# Design review: an antibody Fv against a bacterial methyltransferase DNA-binding domain protein

The binder covers a surface of helices and loops where aromatic and leucine side chains lie among glutamates and glutamines. It belongs to a bacterial methylated-DNA-[protein]-cysteine S-methyltransferase DNA binding domain-containing protein. All structures and effects on binding described here come from computation, not experiment.

Target sequence: MSGPLYESIYRLVRQVPPGKVVTYGQVARVVGGCSARMVGFAMAALQEGMNVPWQRVINAKGRISPHGFGYGSALQKQLLEEEGIIFRPDGSIDFDVYGWLPAESFYREE

Starting Fv: VH: EVQLVQSGAEVKKPGESLKISCKGSGYNFIHTYYGWVRQMPGKGLEWMGMINLNTGKTYYSEKFKVQVTISADKSISTAYLQWSSLKASDTAMYYCARISWTPNRARIYWGQGTLVTVSS VL: DIVMTQTPLSLSVTPGQPASISCRSSQSLDGDDGKRRLHWYLQKPGQSPQLLIYEVSKRASGVPDRFSGSGSGTDFTLKISRVEAEDVGVYYCMQLSWKFATFGQGTKVEIK

Co-folded model of the target and the binder:
């Protein structure tokens, strides 16, 4: 069972629309009380049925992070391409086109 | 838990159309693909292609790319395999497979198979 | 498509003896997703295929210790340390990627 911090991370990531991306650092900053690394751990802890669009979380350089779990960056790239994201030849994503800024009001009431 | 139930056996004549189905139960997972596998009588398993249930994007094996149409209806968690004009060589067992992805693994669930017999 | 080639295609084994099945891919399966692409299935007579080994070497739930998998790159092996009567069937290697999968031709294992 994920803790309240992980639940906050998942709630935010669920708001990212198809065809848009956020960074681990952006998620950490909006949620508060966690690091970008902790956001990464929360993504890695996902189980079937949690329905969190984890593919939409990328690194600060606009790239898919290499990692040694799951079906890796190739699956994440495919999922993002299916949502309409076009990668640059160097593997980066144009944040001006595809970046999503969480609404300031998402946590305003808190 | 996921259970896959395929539509029943079919007996058809060459030139007829056919659409068979594979319905999944359980949770509607946003990272779910449905695949189709052919097994001709006495032969091995052949991957035909798959569809992302939630986006509708399809990926076909080169062999089957123009032979069949794969589609899905995510509202009822169902994938379809369709022929516009059956040939006798389409006689086979057809399995569906549901692939659910997490960052850590794929889980693959198999249907019971649908026997399609095409004879003149 | 990636072609998966199994050897042997047929294997007749005395009960209690070991068996080994080879699977070769036309392209290396090393890389970002690494070993996660190669799986082994057993299809018993009249049944749907059932997962035996996933990600090269991990046994599926309920699969006995006598089954093991190994390999990397283009060369993969399934071993059965002591074949039992219930192991009869056709064994398939399969690569699964984000866009497609392919099966080997199958290896029929029978008891002599």
């Amino acid at each position: 069972m994920s803790g309240p911090l992980y639940e906050s991370i998942y709630r935010l990531v669920r708001q990212v629309p198809p065809g848009k991306v956020v960074t681990y650092g952006q998620v950490a900053r909006v949620v508060g009380g966690c690091s970008a690394r902790m956001v990464g751990f929360a993504m890695a802890a996902l189980q079937e049925g949690m329905n969190v669009p984890w593919q939409r979380v990328i690194n600060a350089k606009g790239r898919i992070s290499p990692h040694g779990f799951g079906y890796g960056s190739a699956l994440q790239k495919q999922l993002l391409e299916e949502e309409g994201i076009i990668f640059r030849p160097d593997g980066s994503i144009d944040f001006d086109v595809y970046g999503w800024l969480p609404a300031e009001s998402f946590y305003r009431e808190e | 838990e996921v259970q896959l139930v395929q539509s029943g056996a079919e007996v058809k004549k060459p030139g007829e159309s056919l659409k068979i189905s594979c319905k999944g139960s359980g949770y509607n997972f946003i990272h779910t693909y449905y695949g189709w596998v052919r097994q001709m009588p006495g032969k091995g398993l052949e991957w035909m292609g798959m569809i992302n249930l939630n986006t509708g994007k399809t990926y076909y094996s080169e062999k089957f790319k123009v032979q069949v149409t794969i589609s899905a209806d995510k509202s009822i968690s169902t994938a379809y395999l369709q022929w516009s004009s059956l040939k006798a060589s389409d006689t086979a067992m057809y399995y569906c497979a549901r692939i659910s992805w997490t960052p850590n693994r794929a889980r693959i669930y198999w249907g019971q198979g649908t026997l399609v017999t095409v004879s003149s | 498509d990636i072609v998966m080639t199994q050897t042997p295609l047929s294997l007749s084994v005395t009960p209690g003896q070991p068996a080994s099945i080879s699977c070769r891919s036309s392209q290396s399966l090393d890389g970002d997703d690494g070993k996660r692409r190669l799986h082994w299935y057993l299809q018993k007579p009249g049944q749907s295929p059932q997962l035996l080994i996933y990600e090269v070497s991990k046994r599926a739930s309920g699969v006995p210790d006598r089954f093991s998998g190994s390999g990397s790159g283009t060369d993969f092996t399934l071993k059965i340390s002591r074949v039992e009567a219930e192991d009869v069937g056709v064994y398939y290697c399969m690569q699964l990627s984000w866009k497609f999968a392919t099966f080997g031709q199958g290896t029929k294992v029978e008891i002599k």

Binder residues are marked HC (heavy chain) or LC (light chain), and unmarked residues are the target's. Numbering is sequential along each chain.

At the start, HC CDR1 lies along E48 to Q55, HC CDR2 gathers around E82, and HC CDR3 reaches from A44 and E48 across to Y71 and L75. The LC meets the stretch from G70 to Q78. Each candidate is compared with its parent, the best design so far.

## 1. HC R105->G

Predicted affinity is about the same. This CDR3 arginine only grazes Y71, as does the glycine, so the long side chain appears to add little. HC T102 loses its packing on Q47 at no evident cost, and the parent stays.

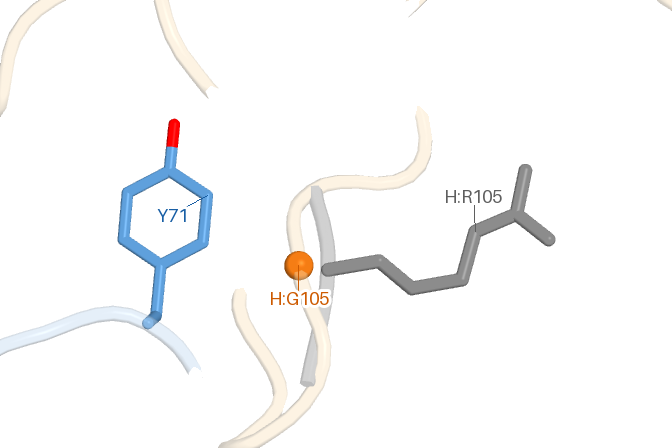
HC R105->G beside Y71, with the old side chain in gray, the new residue in orange and the target in blue. Dashes in these pictures mark polar contacts in a single prediction; the text follows the consensus of the predictions, so the two can differ.

## 2. HC F29->S

The mutation is predicted to be harmless, but is not kept. The CDR1 phenylalanine rests against E48 and G49, whereas serine merely brushes N51. HC Y27 takes up the packing on E48 and G49, so one aromatic ring may be covering for another.

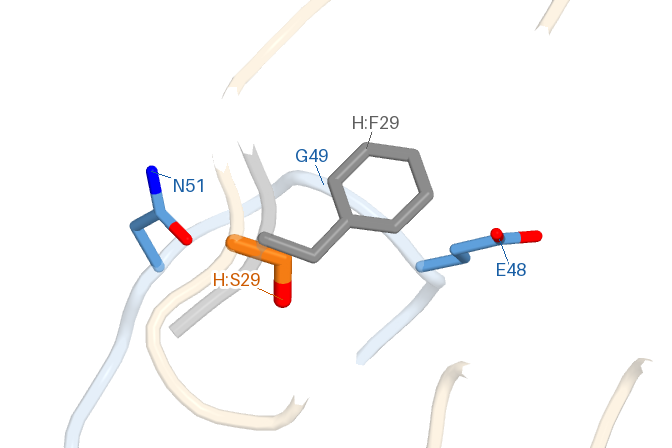
HC F29->S with target E48, G49 and N51.

## 3. HC N28->T

Predicted binding is essentially unchanged, and the parent stands. Both residues hydrogen-bond to N51 through the CDR1 backbone, which probably explains the tolerance. The salt bridge from HC R107 to E48 disappears without an apparent penalty.

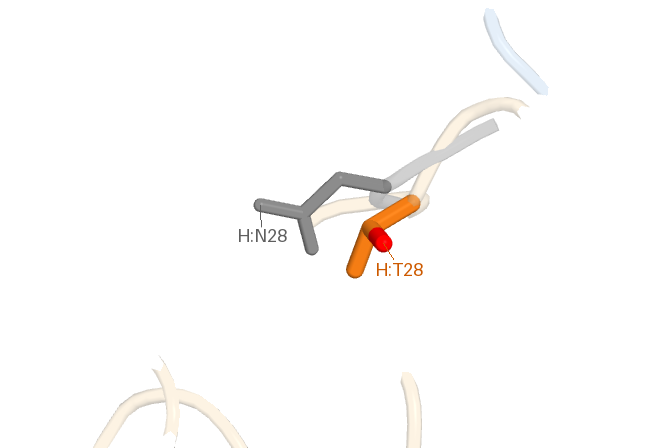
HC N28->T, with no target residue near enough to draw.

## 4. LC K99->Y

Predicted affinity is lower, and the mutation is dropped. Lysine and tyrosine both just skim Q78 from CDR3, so the local contacts do not explain the loss.

Elsewhere, hydrogen bonds from HC Y33 to Q78 and from HC T55 to E82 vanish, as does LC R36 packing on Y71. HC H31 gains packing on Q55, and LC R37 on Y71. The cost may come indirectly, from disturbing the polar network around Q78 and E82.

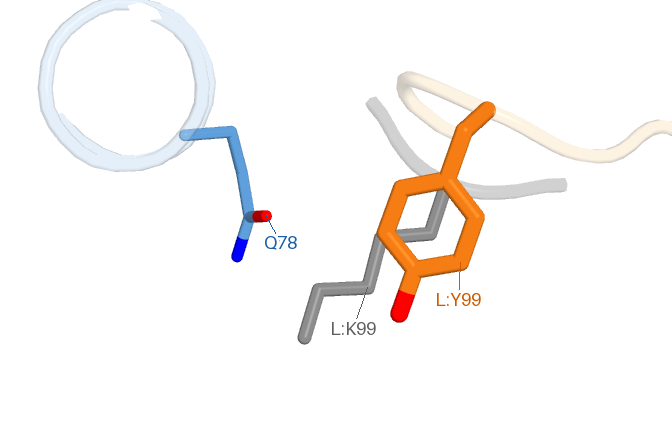
LC K99->Y next to target Q78.

## 5. HC N28->Y

By the model, this candidate is about as likely to bind as the parent, which is retained. The backbone hydrogen bond to N51 gives way to a faint contact, and the ring finds no packing partner. Together with the threonine result, this suggests that side-chain identity matters little here.

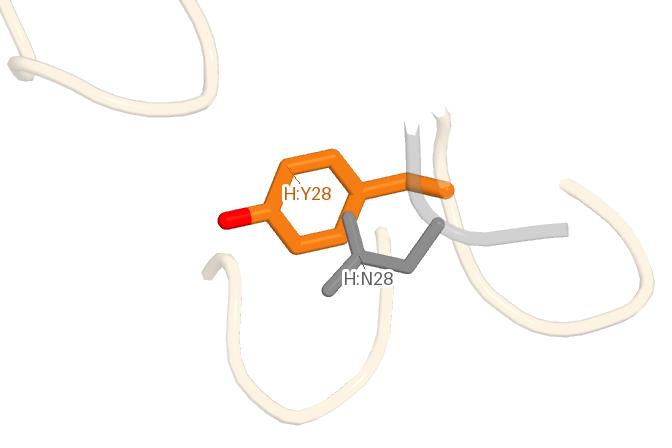
HC N28->Y, with no target residue within drawing range.

## 6. LC D33->A

Predicted binding is stronger, and this candidate becomes the parent. The CDR1 aspartate lies against Y71, while alanine makes only light contact with G70 and Y71. Added packing therefore does not explain the gain. Plausibly, the carboxylate pays to shed water beside the aromatic ring without gaining a charged partner on the target, a cost that alanine avoids.

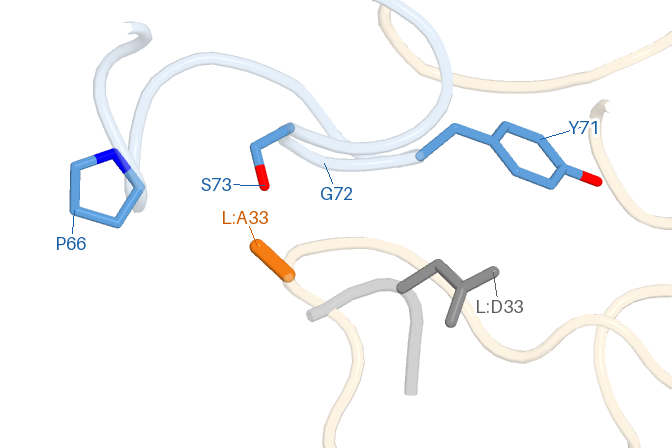
LC D33->A with target P66, Y71, G72 and S73.

## 7. LC R36->F

Predicted affinity holds level, so the mutation is not carried forward. In this parent the CDR1 arginine hardly reaches Y71. Phenylalanine settles against F69 and G70 and makes a backbone hydrogen bond to Y71, yet these added contacts bring no clear benefit.

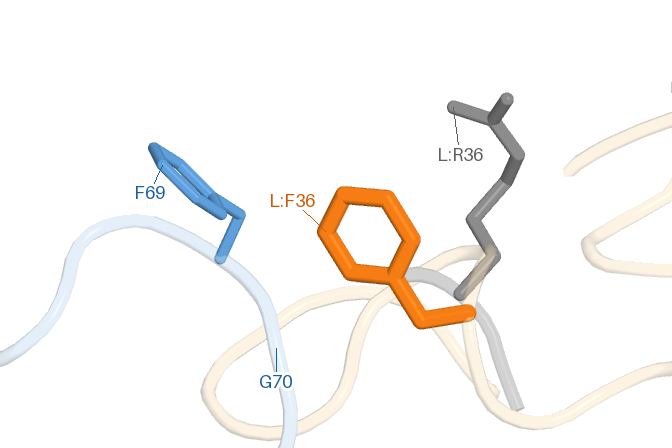
LC R36->F near target F69 and G70, with the old binder laid onto the new pose.

## 8. LC W98->K

This mutation is predicted to be harmful and is set aside. The CDR3 tryptophan covers A74, L75 and Q78 on a target helix. Lysine keeps the packing on A74 and Q78 and the backbone hydrogen bond to Q78, but loses L75. A flexible, charged side chain is probably a poor partner for that leucine.

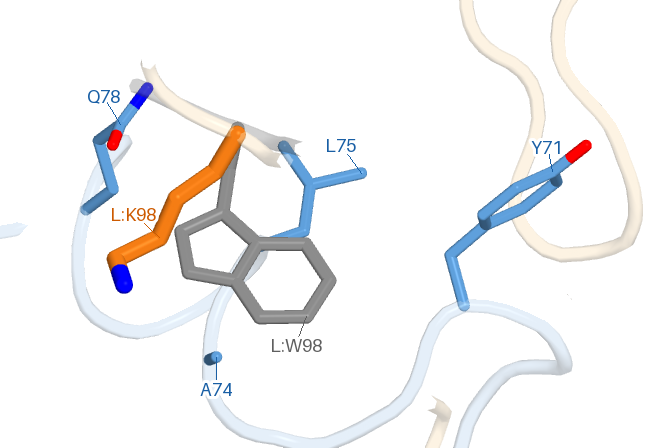
LC W98->K with target Y71, A74, L75 and Q78.

## 9. HC R107->A

The candidate is less likely to bind, by the model, and the parent stays. The CDR3 arginine lies against E48 and forms a salt bridge with it, while alanine scarcely reaches it. A hydrogen bond gained between LC D32 and S73 does not make up the difference.

Since candidate 3 loses the salt bridge without penalty, the arginine's packing or its general positive charge may matter more than that particular bond.

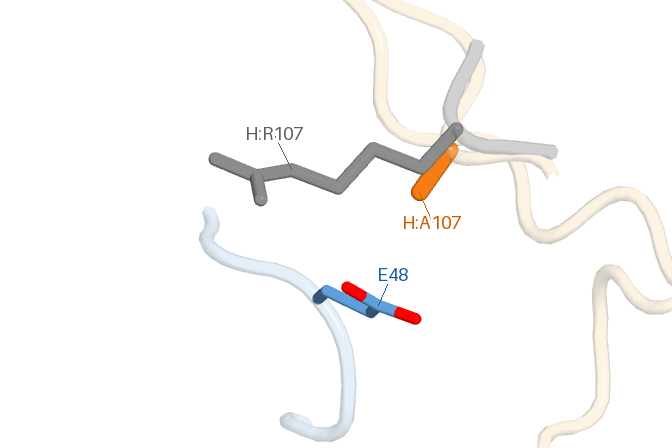
HC R107->A beside target E48.

## 10. HC S100->D

Predicted affinity is higher, and the mutation joins LC D33->A in the parent. Serine sits against E48, whereas aspartate makes only marginal contact with it. Around them, HC Y27 gains packing on E48 and G49, HC R105 gains a hydrogen bond to Q47, and HC Y109 loses its hydrogen bond to E48.

An acid near a glutamate would normally be unfavorable, so the benefit is probably indirect, perhaps through a shift in how CDR3 and CDR1 sit.

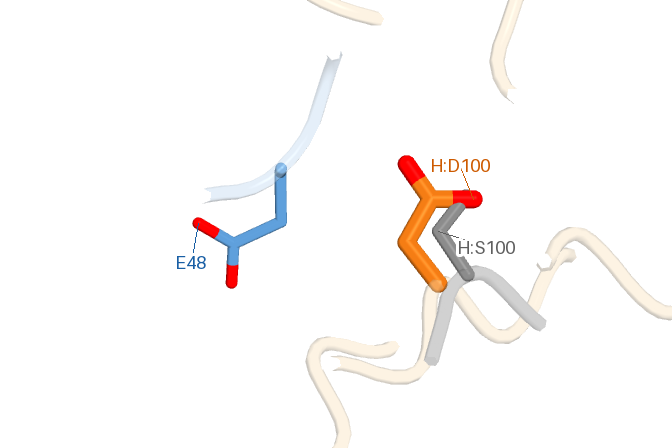
HC S100->D beside target E48.

## 11. HC P103->M

Little changes in predicted binding, and proline is retained. From CDR3 it nestles against W54 and F69, with backbone-to-backbone hydrogen bonds to G70 and Y71. Methionine keeps W54 and the Y71 bond, gives up F69 and the G70 bond, and reaches M43, A44 and H67. HC N104 picks up F69. One nonpolar arrangement seems to trade evenly for another.

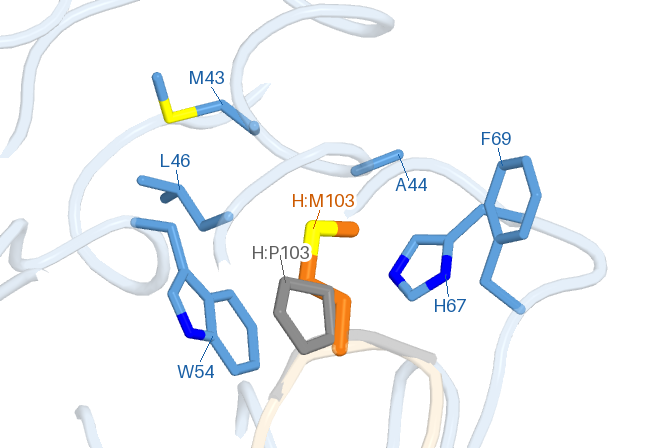
HC P103->M among target M43, A44, L46, W54, H67 and F69.

## 12. LC R36->A

The truncation is predicted to be harmless, and the parent is unchanged. Here the arginine leans on G70 and Y71 and makes a backbone hydrogen bond to Y71, while alanine has no lasting contact. With phenylalanine also neutral, the position appears to contribute little.

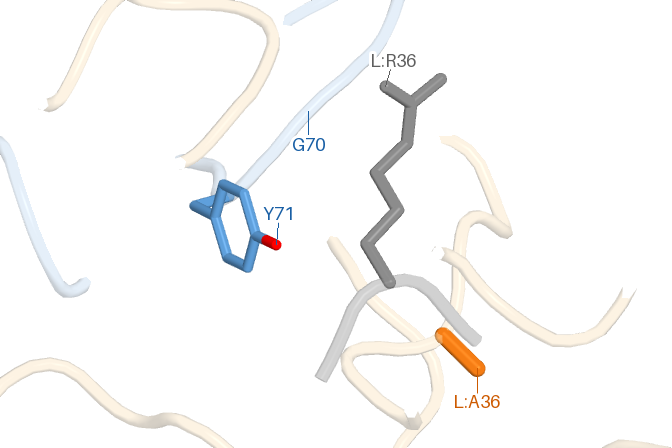
LC R36->A with target G70 and Y71.

## 13. HC R105->S

Predicted affinity stays close to the parent's, and serine is not adopted. The arginine now has a hydrogen bond to Q47 and a salt bridge with E48, which serine exchanges for a glancing contact with Y71. As with glycine in candidate 1, the arginine seems dispensable, possibly because water satisfies these polar groups about equally well.

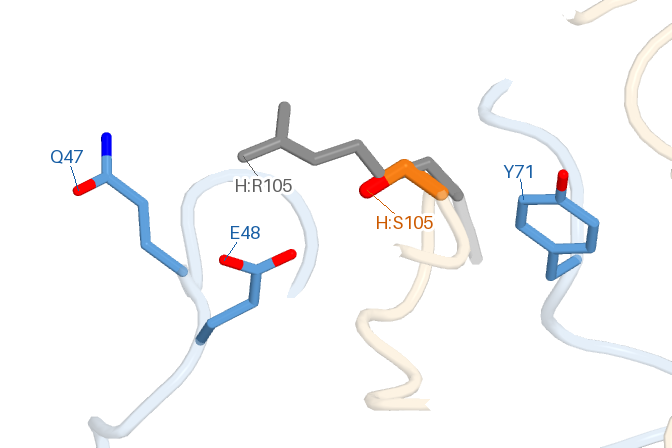
HC R105->S with target Q47, E48 and Y71.

## 14. LC W98->P

The mutation is predicted to be helpful and is carried into the parent. Proline keeps tryptophan's packing on A74 and L75 and the backbone hydrogen bond to Q78. Packing on Q78 is lost, as is the hydrogen bond from HC R105 to Q47.

Set beside lysine, which loses L75, this suggests that nonpolar contact with the leucine matters more than bulk. Proline may also stiffen the loop in a suitable shape, though the contacts alone do not show why it beats tryptophan.

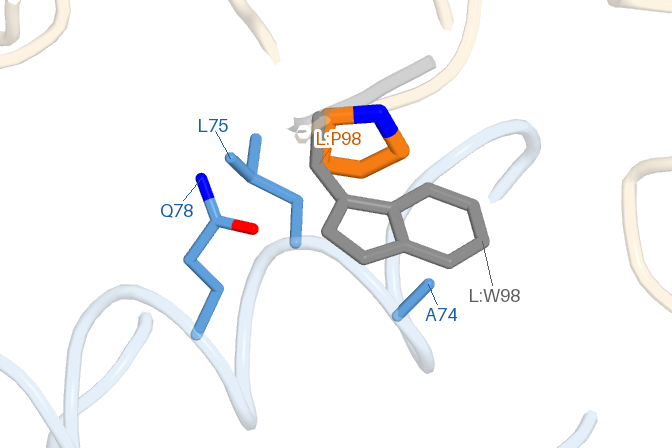
LC W98->P against target A74, L75 and Q78.

## 15. LC A33->V

Predicted binding is neither clearly stronger nor weaker, so alanine stays. In this parent alanine already rests on Y71. Valine adds G70, and HC F29 gains packing on M50. The tie fits the idea that removing the aspartate matters more than filling space.

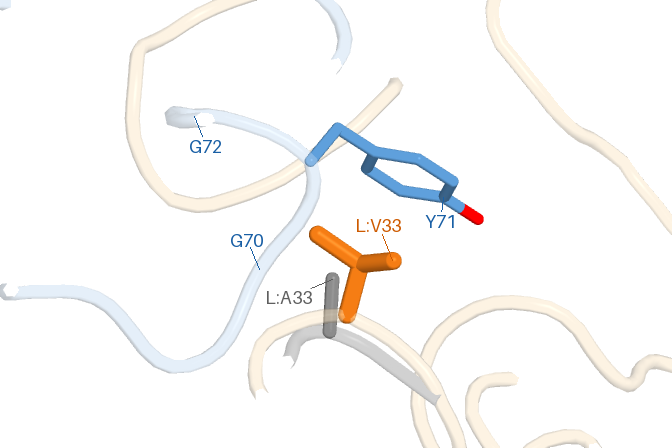
LC A33->V with target G70, Y71 and G72.

## The final design

Candidate 14 is the best overall, carrying LC D33->A, HC S100->D and LC W98->P. Its predicted binding is far stronger than that of the starting Fv, and its interface is modelled with confidence.

Final Fv: VH: EVQLVQSGAEVKKPGESLKISCKGSGYNFIHTYYGWVRQMPGKGLEWMGMINLNTGKTYYSEKFKVQVTISADKSISTAYLQWSSLKASDTAMYYCARIDWTPNRARIYWGQGTLVTVSS VL: DIVMTQTPLSLSVTPGQPASISCRSSQSLDGDAGKRRLHWYLQKPGQSPQLLIYEVSKRASGVPDRFSGSGSGTDFTLKISRVEAEDVGVYYCMQLSPKFATFGQGTKVEIK

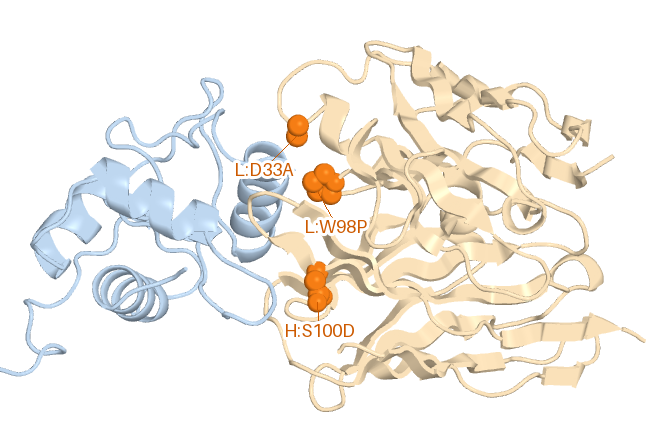
The final complex, with the target in pale blue, the binder in pale orange and side chains that differ from the start as orange spheres.

## What this target wants from a binder

Around Y71, A74 and L75, the predictions favor compact nonpolar residues: alanine or valine over aspartate at LC 33, and proline over tryptophan at LC 98. Near E48 they favor arginine at HC 107 and aspartate at HC 100, the latter probably acting indirectly. Beside W54, HC 103 accepts either proline or methionine.

Much of the modelled interface rests on positions not varied here, so their importance is inferred from contacts alone. HC Y33, HC N52, HC T55 and HC Y59 offer hydroxyl or amide groups to E82. HC W101 lays an aromatic ring against Y71 and L75, while HC I30 and HC H31 cover N51, P53, W54 and L79.

The predictions disfavor lysine at LC 98, tyrosine in place of lysine at LC 99, and alanine at HC 107. They are indifferent to the mutations tried at HC 28, HC 29, HC 105 and LC 36, where gaining or losing contacts makes little difference to predicted affinity.